Engineer: What is the target, and what are we starting from?

Analyst: The target is a cupin domain-containing protein from an unclassified Methylobacterium; cupins typically fold as a small beta-barrel. Every structure and every outcome discussed here is a computer prediction, not a measurement.

Engineer: These are the two sequences, the second being an 86-residue minibinder.
Target: MAVVPDGASASYEPGPPNLPKGTPLSQVASDLSKPGLFVLRVKVPAGTVIAPQTHSKPGTLTILSASISQAHGRTLDTTNGTVLKTGDFVDLLEDMSHSLWTTDEPAELQVSGSGPFRLNLINPADDSSRRAGGPG
Starting binder: GPIRFRSAADLYVAVVMVATGEIDDPRDVRRVLEGIERAYERGVLSARIAERLLEELEEYGREVNPELARAFLRARRRVIRRHARR

Backbone model:
Amino acid sequence: MAVVPDGASASYEPGPPNLPKGTPLSQVASDLSKPGLFVLRVKVPAGTVIAPQTHSKPGTLTILSASISQAHGRTLDTTNGTVLKTGDFVDLLEDMSHSLWTTDEPAELQVSGSGPFRLNLINPADDSSRRAGGPG
Amino acid sequence: GPIRFRSAADLYVAVVMVATGEIDDPRDVRRVLEGIERAYERGVLSARIAERLLEELEEYGREVNPELARAFLRARRRVIRRHARR
């Protein structure tokens, strides 16, 4: 008598501080902080950069709508990436460093994997709870 | 009720629901298993991802129901064999 969600979640919350502000997140199934499988969904606004990061556990990224660019590496370079389109899925390898960004359109993503699943920023200054300092 | 898989994303949700016990009816669990295999056959899932999902469900099954664990193991082996033929 189980009911499977049809791909939408009504319960989005502000994402954690290591994601850009305005990047809502929904824990669609289970909880990424607990051991065991989880599914979360993320809405990435247009013009958003998700800074270089690694993950302590492997996962899978699925593109739910529109497109998003991805590049590997510890340094952000938005001039050199691969466009991932709706329906694409990508392995997120343990400790692989990558960044993601949108341009003119927002994108929706799904991340699935095994918890605890952490997003580890390469540069702590990219944490959205820490505004980059002004000049000086 | 029937389980619908309109995309790989929805299938992943169902897989997690099986692993957490939210889907525990044997018929529904079997439909999730079959959904993974069909998604692989249709090219929606790569062999690598299909194998990973079935392996994780096999591990869950070992804790709660050996018959389920064996069913997931057999399904994973079928995916491996079909992939090797290509």
Where does the binder sit?

Analyst: On a face of target strands that includes V28, A29, L37, F38, V39, T60, F89 and D91, with the target's N-terminal residues M1 to P5 and loop residues P58 and L93 alongside. Binder helix 1 lays V13 and V16 on the nonpolar strands, with Y12 against target T60 and S112. From helix 3, I49 meets target F89, while R48 and R52 pair with target D91.

Engineer: Take E22D + I49V first. E22, in a loop, has no steady target contact; I49 packs against target F89.

Analyst: The pair is predicted to be tolerated, with no real change, so the start remains the running best. D22 still finds no partner, and V49 only grazes target T60 and D91. V49 is smaller but still nonpolar, which may be why little is lost.

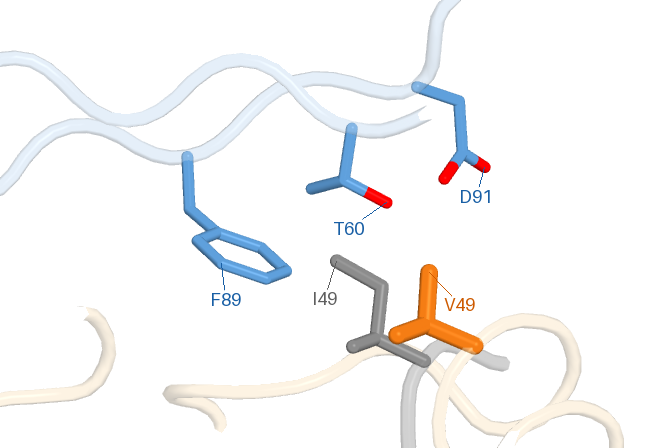
Close-up of I49V with target T60, F89 and D91: old side chain gray, new one orange, target residues blue. Only one of the repeated predictions is pictured each time, with dashes for its possible hydrogen bonds; some don't hold up in repeat predictions, and the text doesn't count them.

Engineer: Next is Y12V + H83D. Y12 packs on target T60 and S112, and H83 in helix 4 has no steady contact.

Analyst: This variant is predicted to improve binding and becomes the running best. V12 now packs on target F89, joined there by binder A8 and L45, while D83 touches nothing. More nonpolar contact around F89 plausibly outweighs the loss of R48's salt bridge to target D91, though the two mutations are not separated.

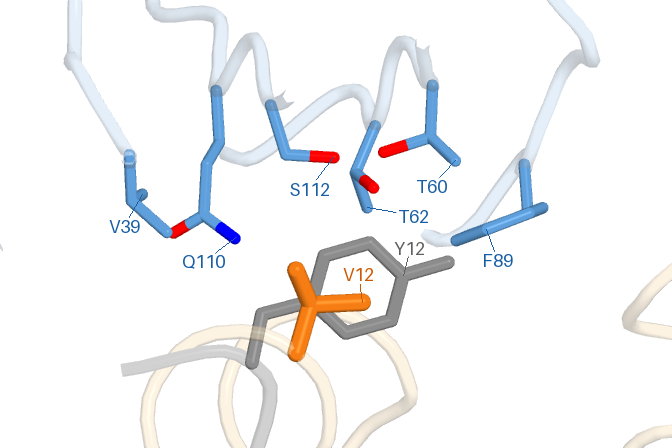
Close-up of Y12V with target V39, T60, T62, F89, Q110 and S112.

Engineer: What if that side chain shrinks further, with V12A + V44A? Both valines pack on target F89, V12 from helix 1 and V44 from a loop.

Analyst: Predicted affinity falls, and the running best stays. Neither alanine settles into a reliably modelled contact. Two smaller side chains probably cover F89 less well, but the blame can't be divided.

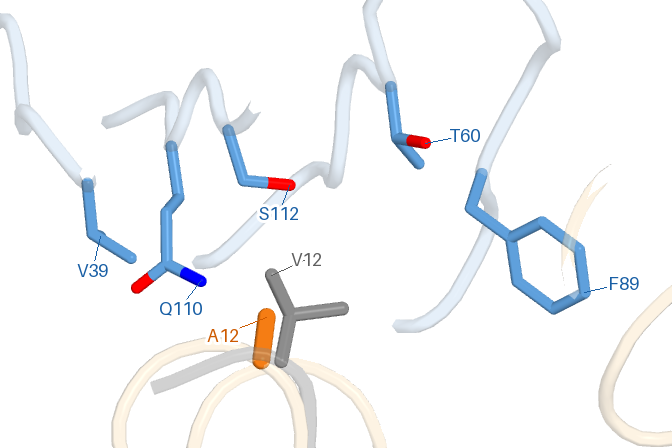
Close-up of V12A with target V39, T60, F89, Q110 and S112.

Engineer: Then go larger at 12: V12L + V44N + R48N. Both valines still start on target F89, and R48 lightly touches target P58, L93 and E94.

Analyst: This one is expected to hurt, so it is not carried forward. L12 brushes target V39, T62, Q110 and S112 instead of F89, N44 only skims F89, and N48 skims D91. Firm nonpolar contact with F89 is weakened, a likely contributor among three changes.

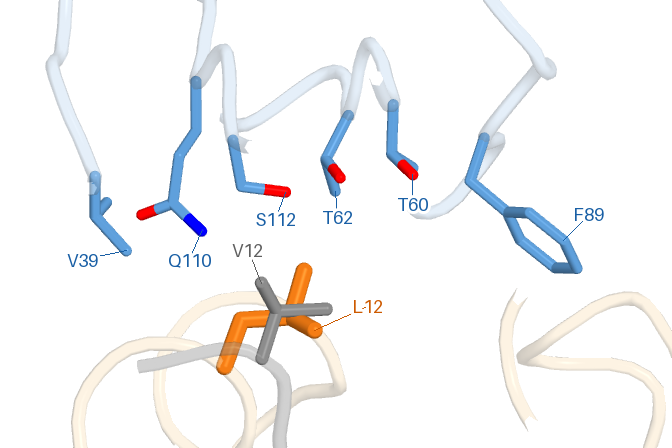
Close-up of V12L with target V39, T60, T62, F89, Q110 and S112.

Engineer: Now R4V + V16A. R4 has no steady contact, whereas V16 in helix 1 packs on target A29, L37, F38 and V39.

Analyst: Predicted affinity holds about level, and the running best is unchanged. A16 keeps only target L37, and V4 touches nothing steadily. Binder R48 regains its salt bridge to target D91, which may offset the lost nonpolar contact.

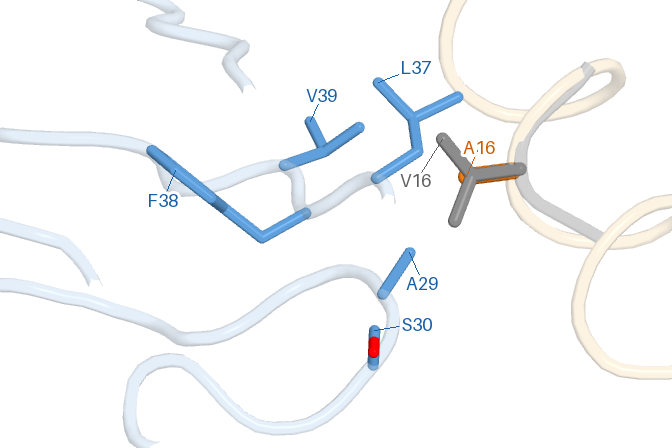
Close-up of V16A with target A29, S30, L37, F38 and V39.

Engineer: A single mutation this time: L53F, in helix 3. L53 lightly touches target L37.

Analyst: It is predicted to be advantageous, and the variant becomes the running best. With nothing else altered, the credit belongs to F53. Yet its new contact, with target T60, is just as light, so the contacts don't explain the gain.

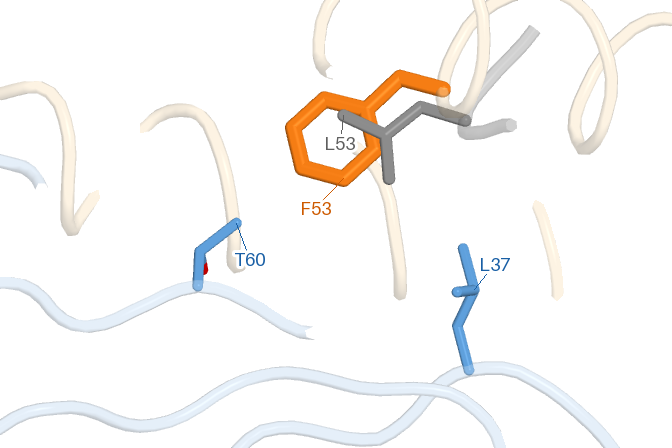
Close-up of L53F with target L37 and T60.

Engineer: R6Q + R48H removes two arginines. R6 forms a salt bridge with target D6, and R48 forms one with target D91.

Analyst: Both salt bridges go, yet the variant is predicted to be tolerated, neither better nor worse. The running best stays. Q6 has no steady contact and H48 lightly touches target D91 and L93. Perhaps these charge pairs contribute little here.

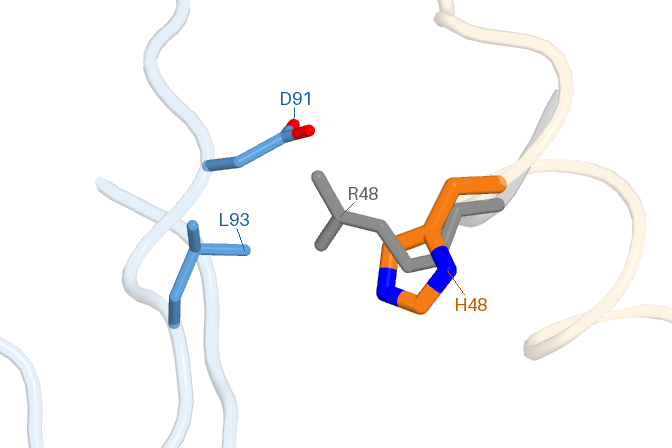
Close-up of R48H with target D91 and L93.

Engineer: How about I23L + E56D? I23, in a loop, brushes target A2; E56, in helix 3, packs on target L37.

Analyst: No meaningful shift in predicted affinity, so the running best is kept. L23 loses its light contact, but D56 still packs on L37, and binder R52 gains a hydrogen bond to the backbone of target G59. Both swaps preserve the side chain's character, which probably keeps the effect small.

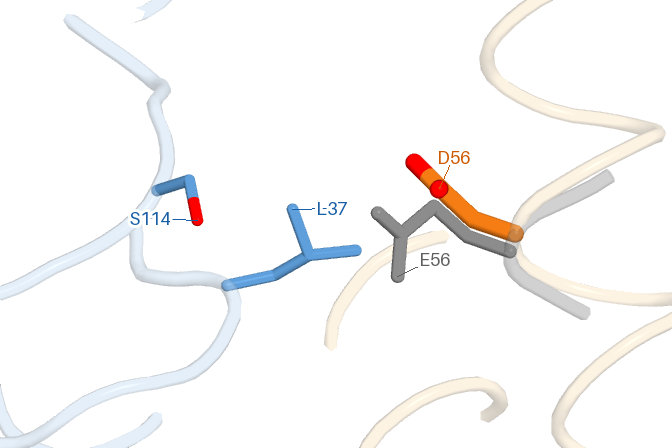
Close-up of E56D with target L37 and S114.

Engineer: D28Y + L45S + E56K changes more. D28 in helix 2 lightly touches target A2, L45 packs on target F89, and E56 packs on target L37.

Analyst: The combination is predicted to be damaging and is dropped. The whole pose shifts. Y28 packs on target V3 and V4 and hydrogen-bonds to V4's backbone, and K56 forms a salt bridge with target D91. But S45 has no steady contact, and binder A8 and V12 also leave F89. Losing that nonpolar cluster may cost more than the new contacts return, though no single mutation can be blamed.

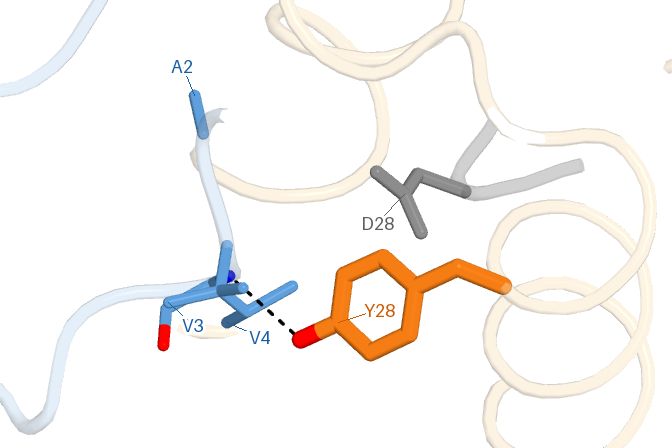
Close-up of D28Y with target A2, V3 and V4, the old binder laid onto the new pose.

Engineer: Consider R48I + I49H, neighbors in helix 3. R48 has its salt bridge with target D91, and I49 packs on target T60, F89 and D91.

Analyst: Together they are predicted to impair binding, and the running best stands. I48 finds no steady partner. H49 keeps target T60 and gains a hydrogen bond to D91, but gives up F89. A polar ring is probably a poorer match for that nonpolar aromatic, although the loss of R48's charge may matter too.

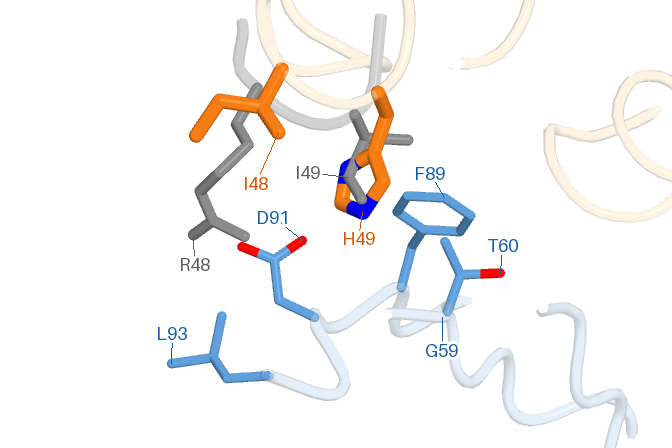
Close-up of R48I + I49H with target G59, T60, F89, D91 and L93.

Engineer: F5S + D25A touches two loop residues, neither in steady contact with the target. Does anything happen?

Analyst: Yes: predicted affinity falls, and the running best is retained. S5 only grazes target G87 and A25 touches nothing, but the pose shifts. Binder R6 swaps target D6 for E108 and ends up near target R41, while A8 leaves F89 and A9 leaves T62. The like charges of R6 and R41 could be part of the cost; which mutation causes the shift is unclear.

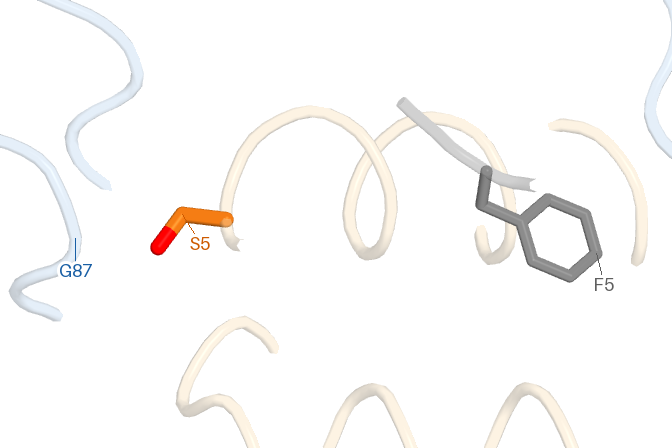
Close-up of F5S with target G87, the old binder laid onto the new pose.

Engineer: Next, R6I + V13Y. R6 pairs with target D6, and V13 in helix 1 packs on target V4, V28 and V39.

Analyst: This variant is expected to hurt and is not adopted. I6 has no steady contact. Y13 still packs on target V4 and V28, and trades V39 for A29. Tyrosine's bulk may fit poorly in this spot, but R6I changes alongside it.

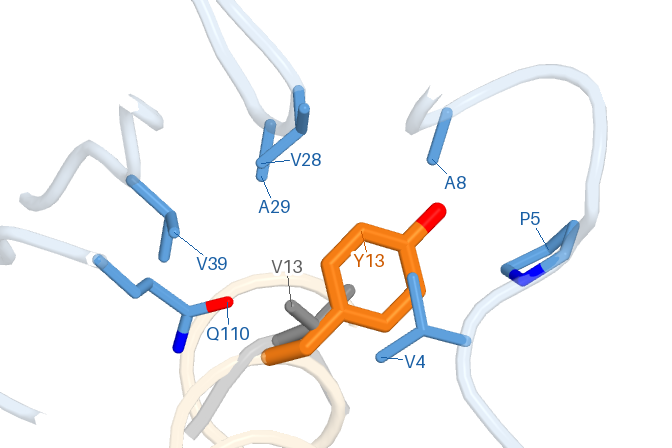
Close-up of V13Y with target V4, P5, A8, V28, A29, V39 and Q110.

Engineer: And a small polar residue there, in V13T + L45F? V13 starts from the same three target valines, and L45 packs on target F89.

Analyst: Binding is predicted to improve, and this becomes the running best. T13 keeps target V4 and adds a hydrogen bond to target Q110; F45 stays on F89. Threonine's hydroxyl suits polar Q110, and an aromatic side chain suits F89, but how much each contributes is unknown. R6 loses its salt bridge to target D6 without spoiling the result.

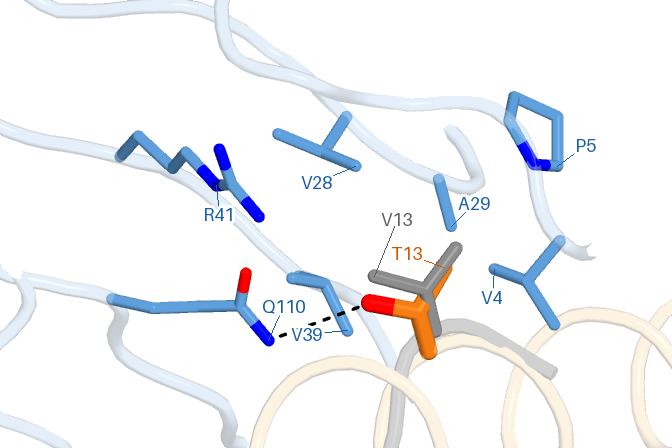
Close-up of V13T with target V4, P5, V28, A29, V39, R41 and Q110.

Engineer: Try R48I + F53T, both in helix 3. R48 has a salt bridge with target D91 and packs on target L93; F53 lightly touches target T60 and S112.

Analyst: Predicted affinity falls sharply, so the running best remains. Neither new residue holds a steady contact, and the pose shifts. Binder D10 gains a salt bridge with target R41, and I23 and D28 reach target V3, but V12 leaves F89 and I49 leaves D91. Giving up both a charge and an aromatic ring probably loosens helix 3's hold; the two effects can't be told apart.

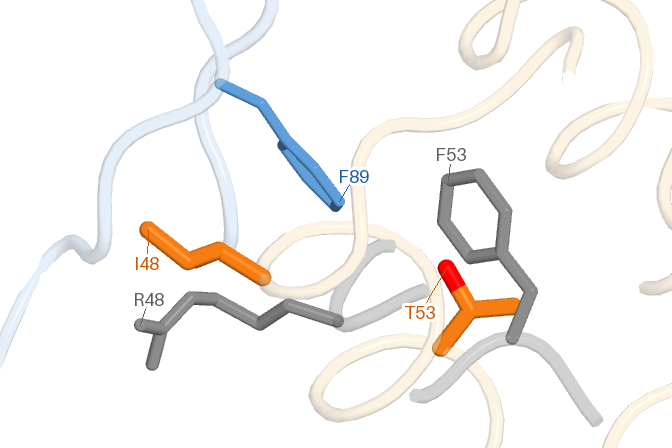
Close-up of R48I + F53T with target F89, the old binder laid onto the new pose.

Engineer: Back to helix 1 with R4Y + V16Y. R4 has no steady contact; V16 packs on target A29, L37, F38 and V39.

Analyst: The pair is predicted to be severely damaging and goes no further. On paper Y16 looks well placed, packing on target L37, F38, V39 and S112 with a hydrogen bond to S112, while Y4 touches nothing steadily. The contacts don't explain the drop; tyrosine's size may be too much for this position.

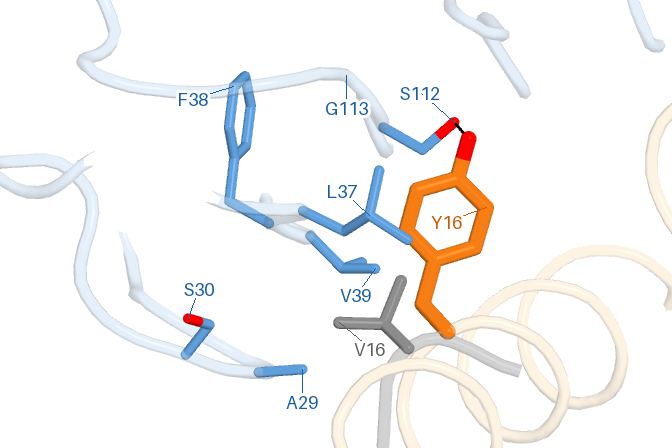
Close-up of V16Y with target A29, S30, L37, F38, V39, S112 and G113.

Engineer: Would a nonpolar side chain fare differently? G1E + A14G + V16L: G1 and A14 brush target M1 and V4, and V16 has the same four partners.

Analyst: This variant, too, is predicted to impair binding by a wide margin, leaving the running best in place. L16 keeps all four partners and adds target S30, E1 loses its light contact, and G14 still brushes V4. Again the contacts give no clear cause. Excess size at 16 is one possibility, but the other two mutations may share the blame.

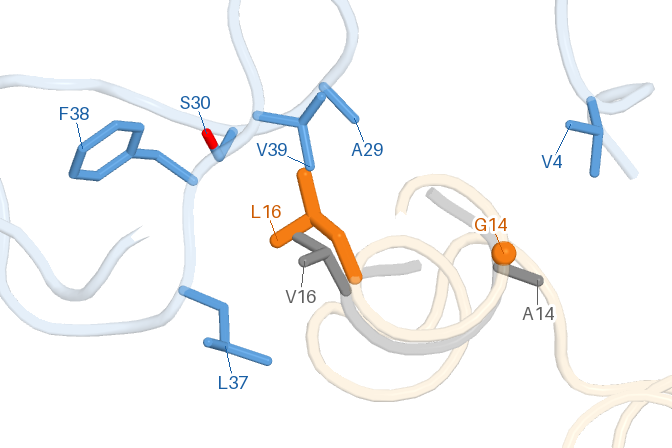
Close-up of A14G + V16L with target V4, A29, S30, L37, F38 and V39.

Engineer: A8V + R27E + I36L is next. A8 in helix 1 packs on target F89; R27 and I36, in helix 2, have no steady target contact.

Analyst: It is predicted to be advantageous and becomes the running best. V8 stays on F89, while E27 and L36 still touch nothing steadily. Elsewhere, binder D10 pairs with target R41, E22 hydrogen-bonds to the backbone of target S30, and F53 packs on target L37. Valine offers F89 more nonpolar surface than alanine, a plausible but unisolated contribution.

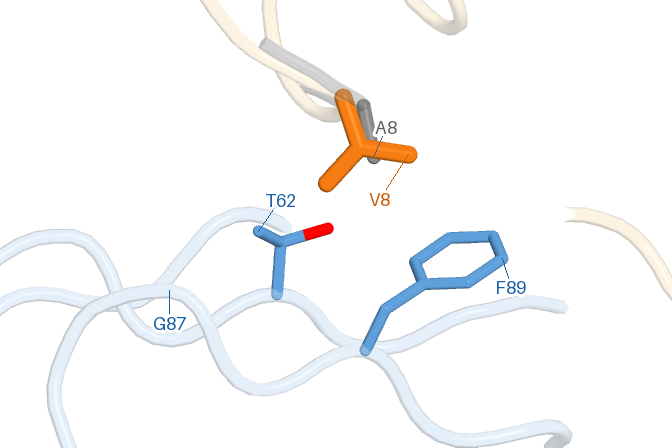
Close-up of A8V with target T62, G87 and F89.

Engineer: So which design ends up on top?

Analyst: That last variant is the overall best, with predicted affinity far above the start's and a confidently modelled interface. It carries A8V + Y12V + V13T + R27E + I36L + L45F + L53F + H83D.
Final binder: GPIRFRSVADLVTAVVMVATGEIDDPEDVRRVLEGLERAYERGVFSARIAERFLEELEEYGREVNPELARAFLRARRRVIRRDARR

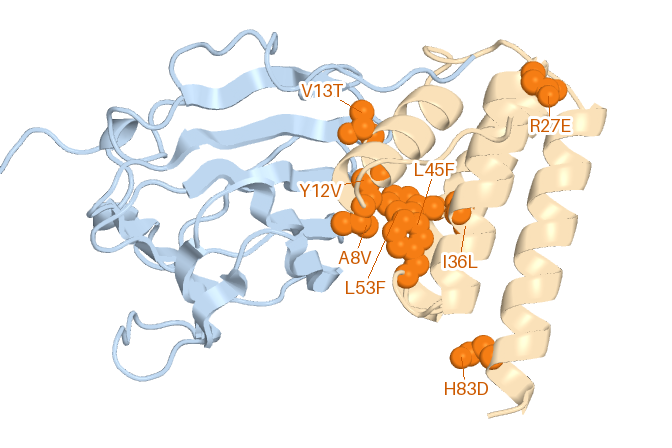
The whole final complex, target pale blue and binder pale orange, with side chains that differ from the start as orange spheres.

Engineer: What does this target want from a binder?

Analyst: The predictions favor a nonpolar cluster around target F89: valine at binder 8 and 12, phenylalanine at 45 and isoleucine at 49. At 12, alanine and leucine both fare worse, though always with other mutations. At 49, valine is tolerated beside E22D, while histidine appears in a losing pair.

Position 16 favors a compact nonpolar residue against target L37, F38 and V39. Alanine is tolerated there, but the variants with leucine or tyrosine do far worse. Position 13 favors small, polar threonine near target Q110 over bulky tyrosine, again with partner mutations in play.

In helix 3, phenylalanine at 53 has the clearest support, since L53F is tested alone. R52, never varied, pairs with target D91 and hydrogen-bonds to the backbone of target G59. Keeping arginine at 48 looks prudent: isoleucine appears only in losing variants, though histidine is tolerated. An acidic residue suits 56, where aspartate is tolerated and lysine belongs to a losing trio. D10, also never varied, sits well opposite target R41.

What to avoid, then, is bulk at 13 and 16, polar replacements facing F89, and casual changes to residues that don't touch the target: F5S + D25A is predicted to shift the whole pose. The salt bridge from R6 to target D6, by contrast, looks dispensable.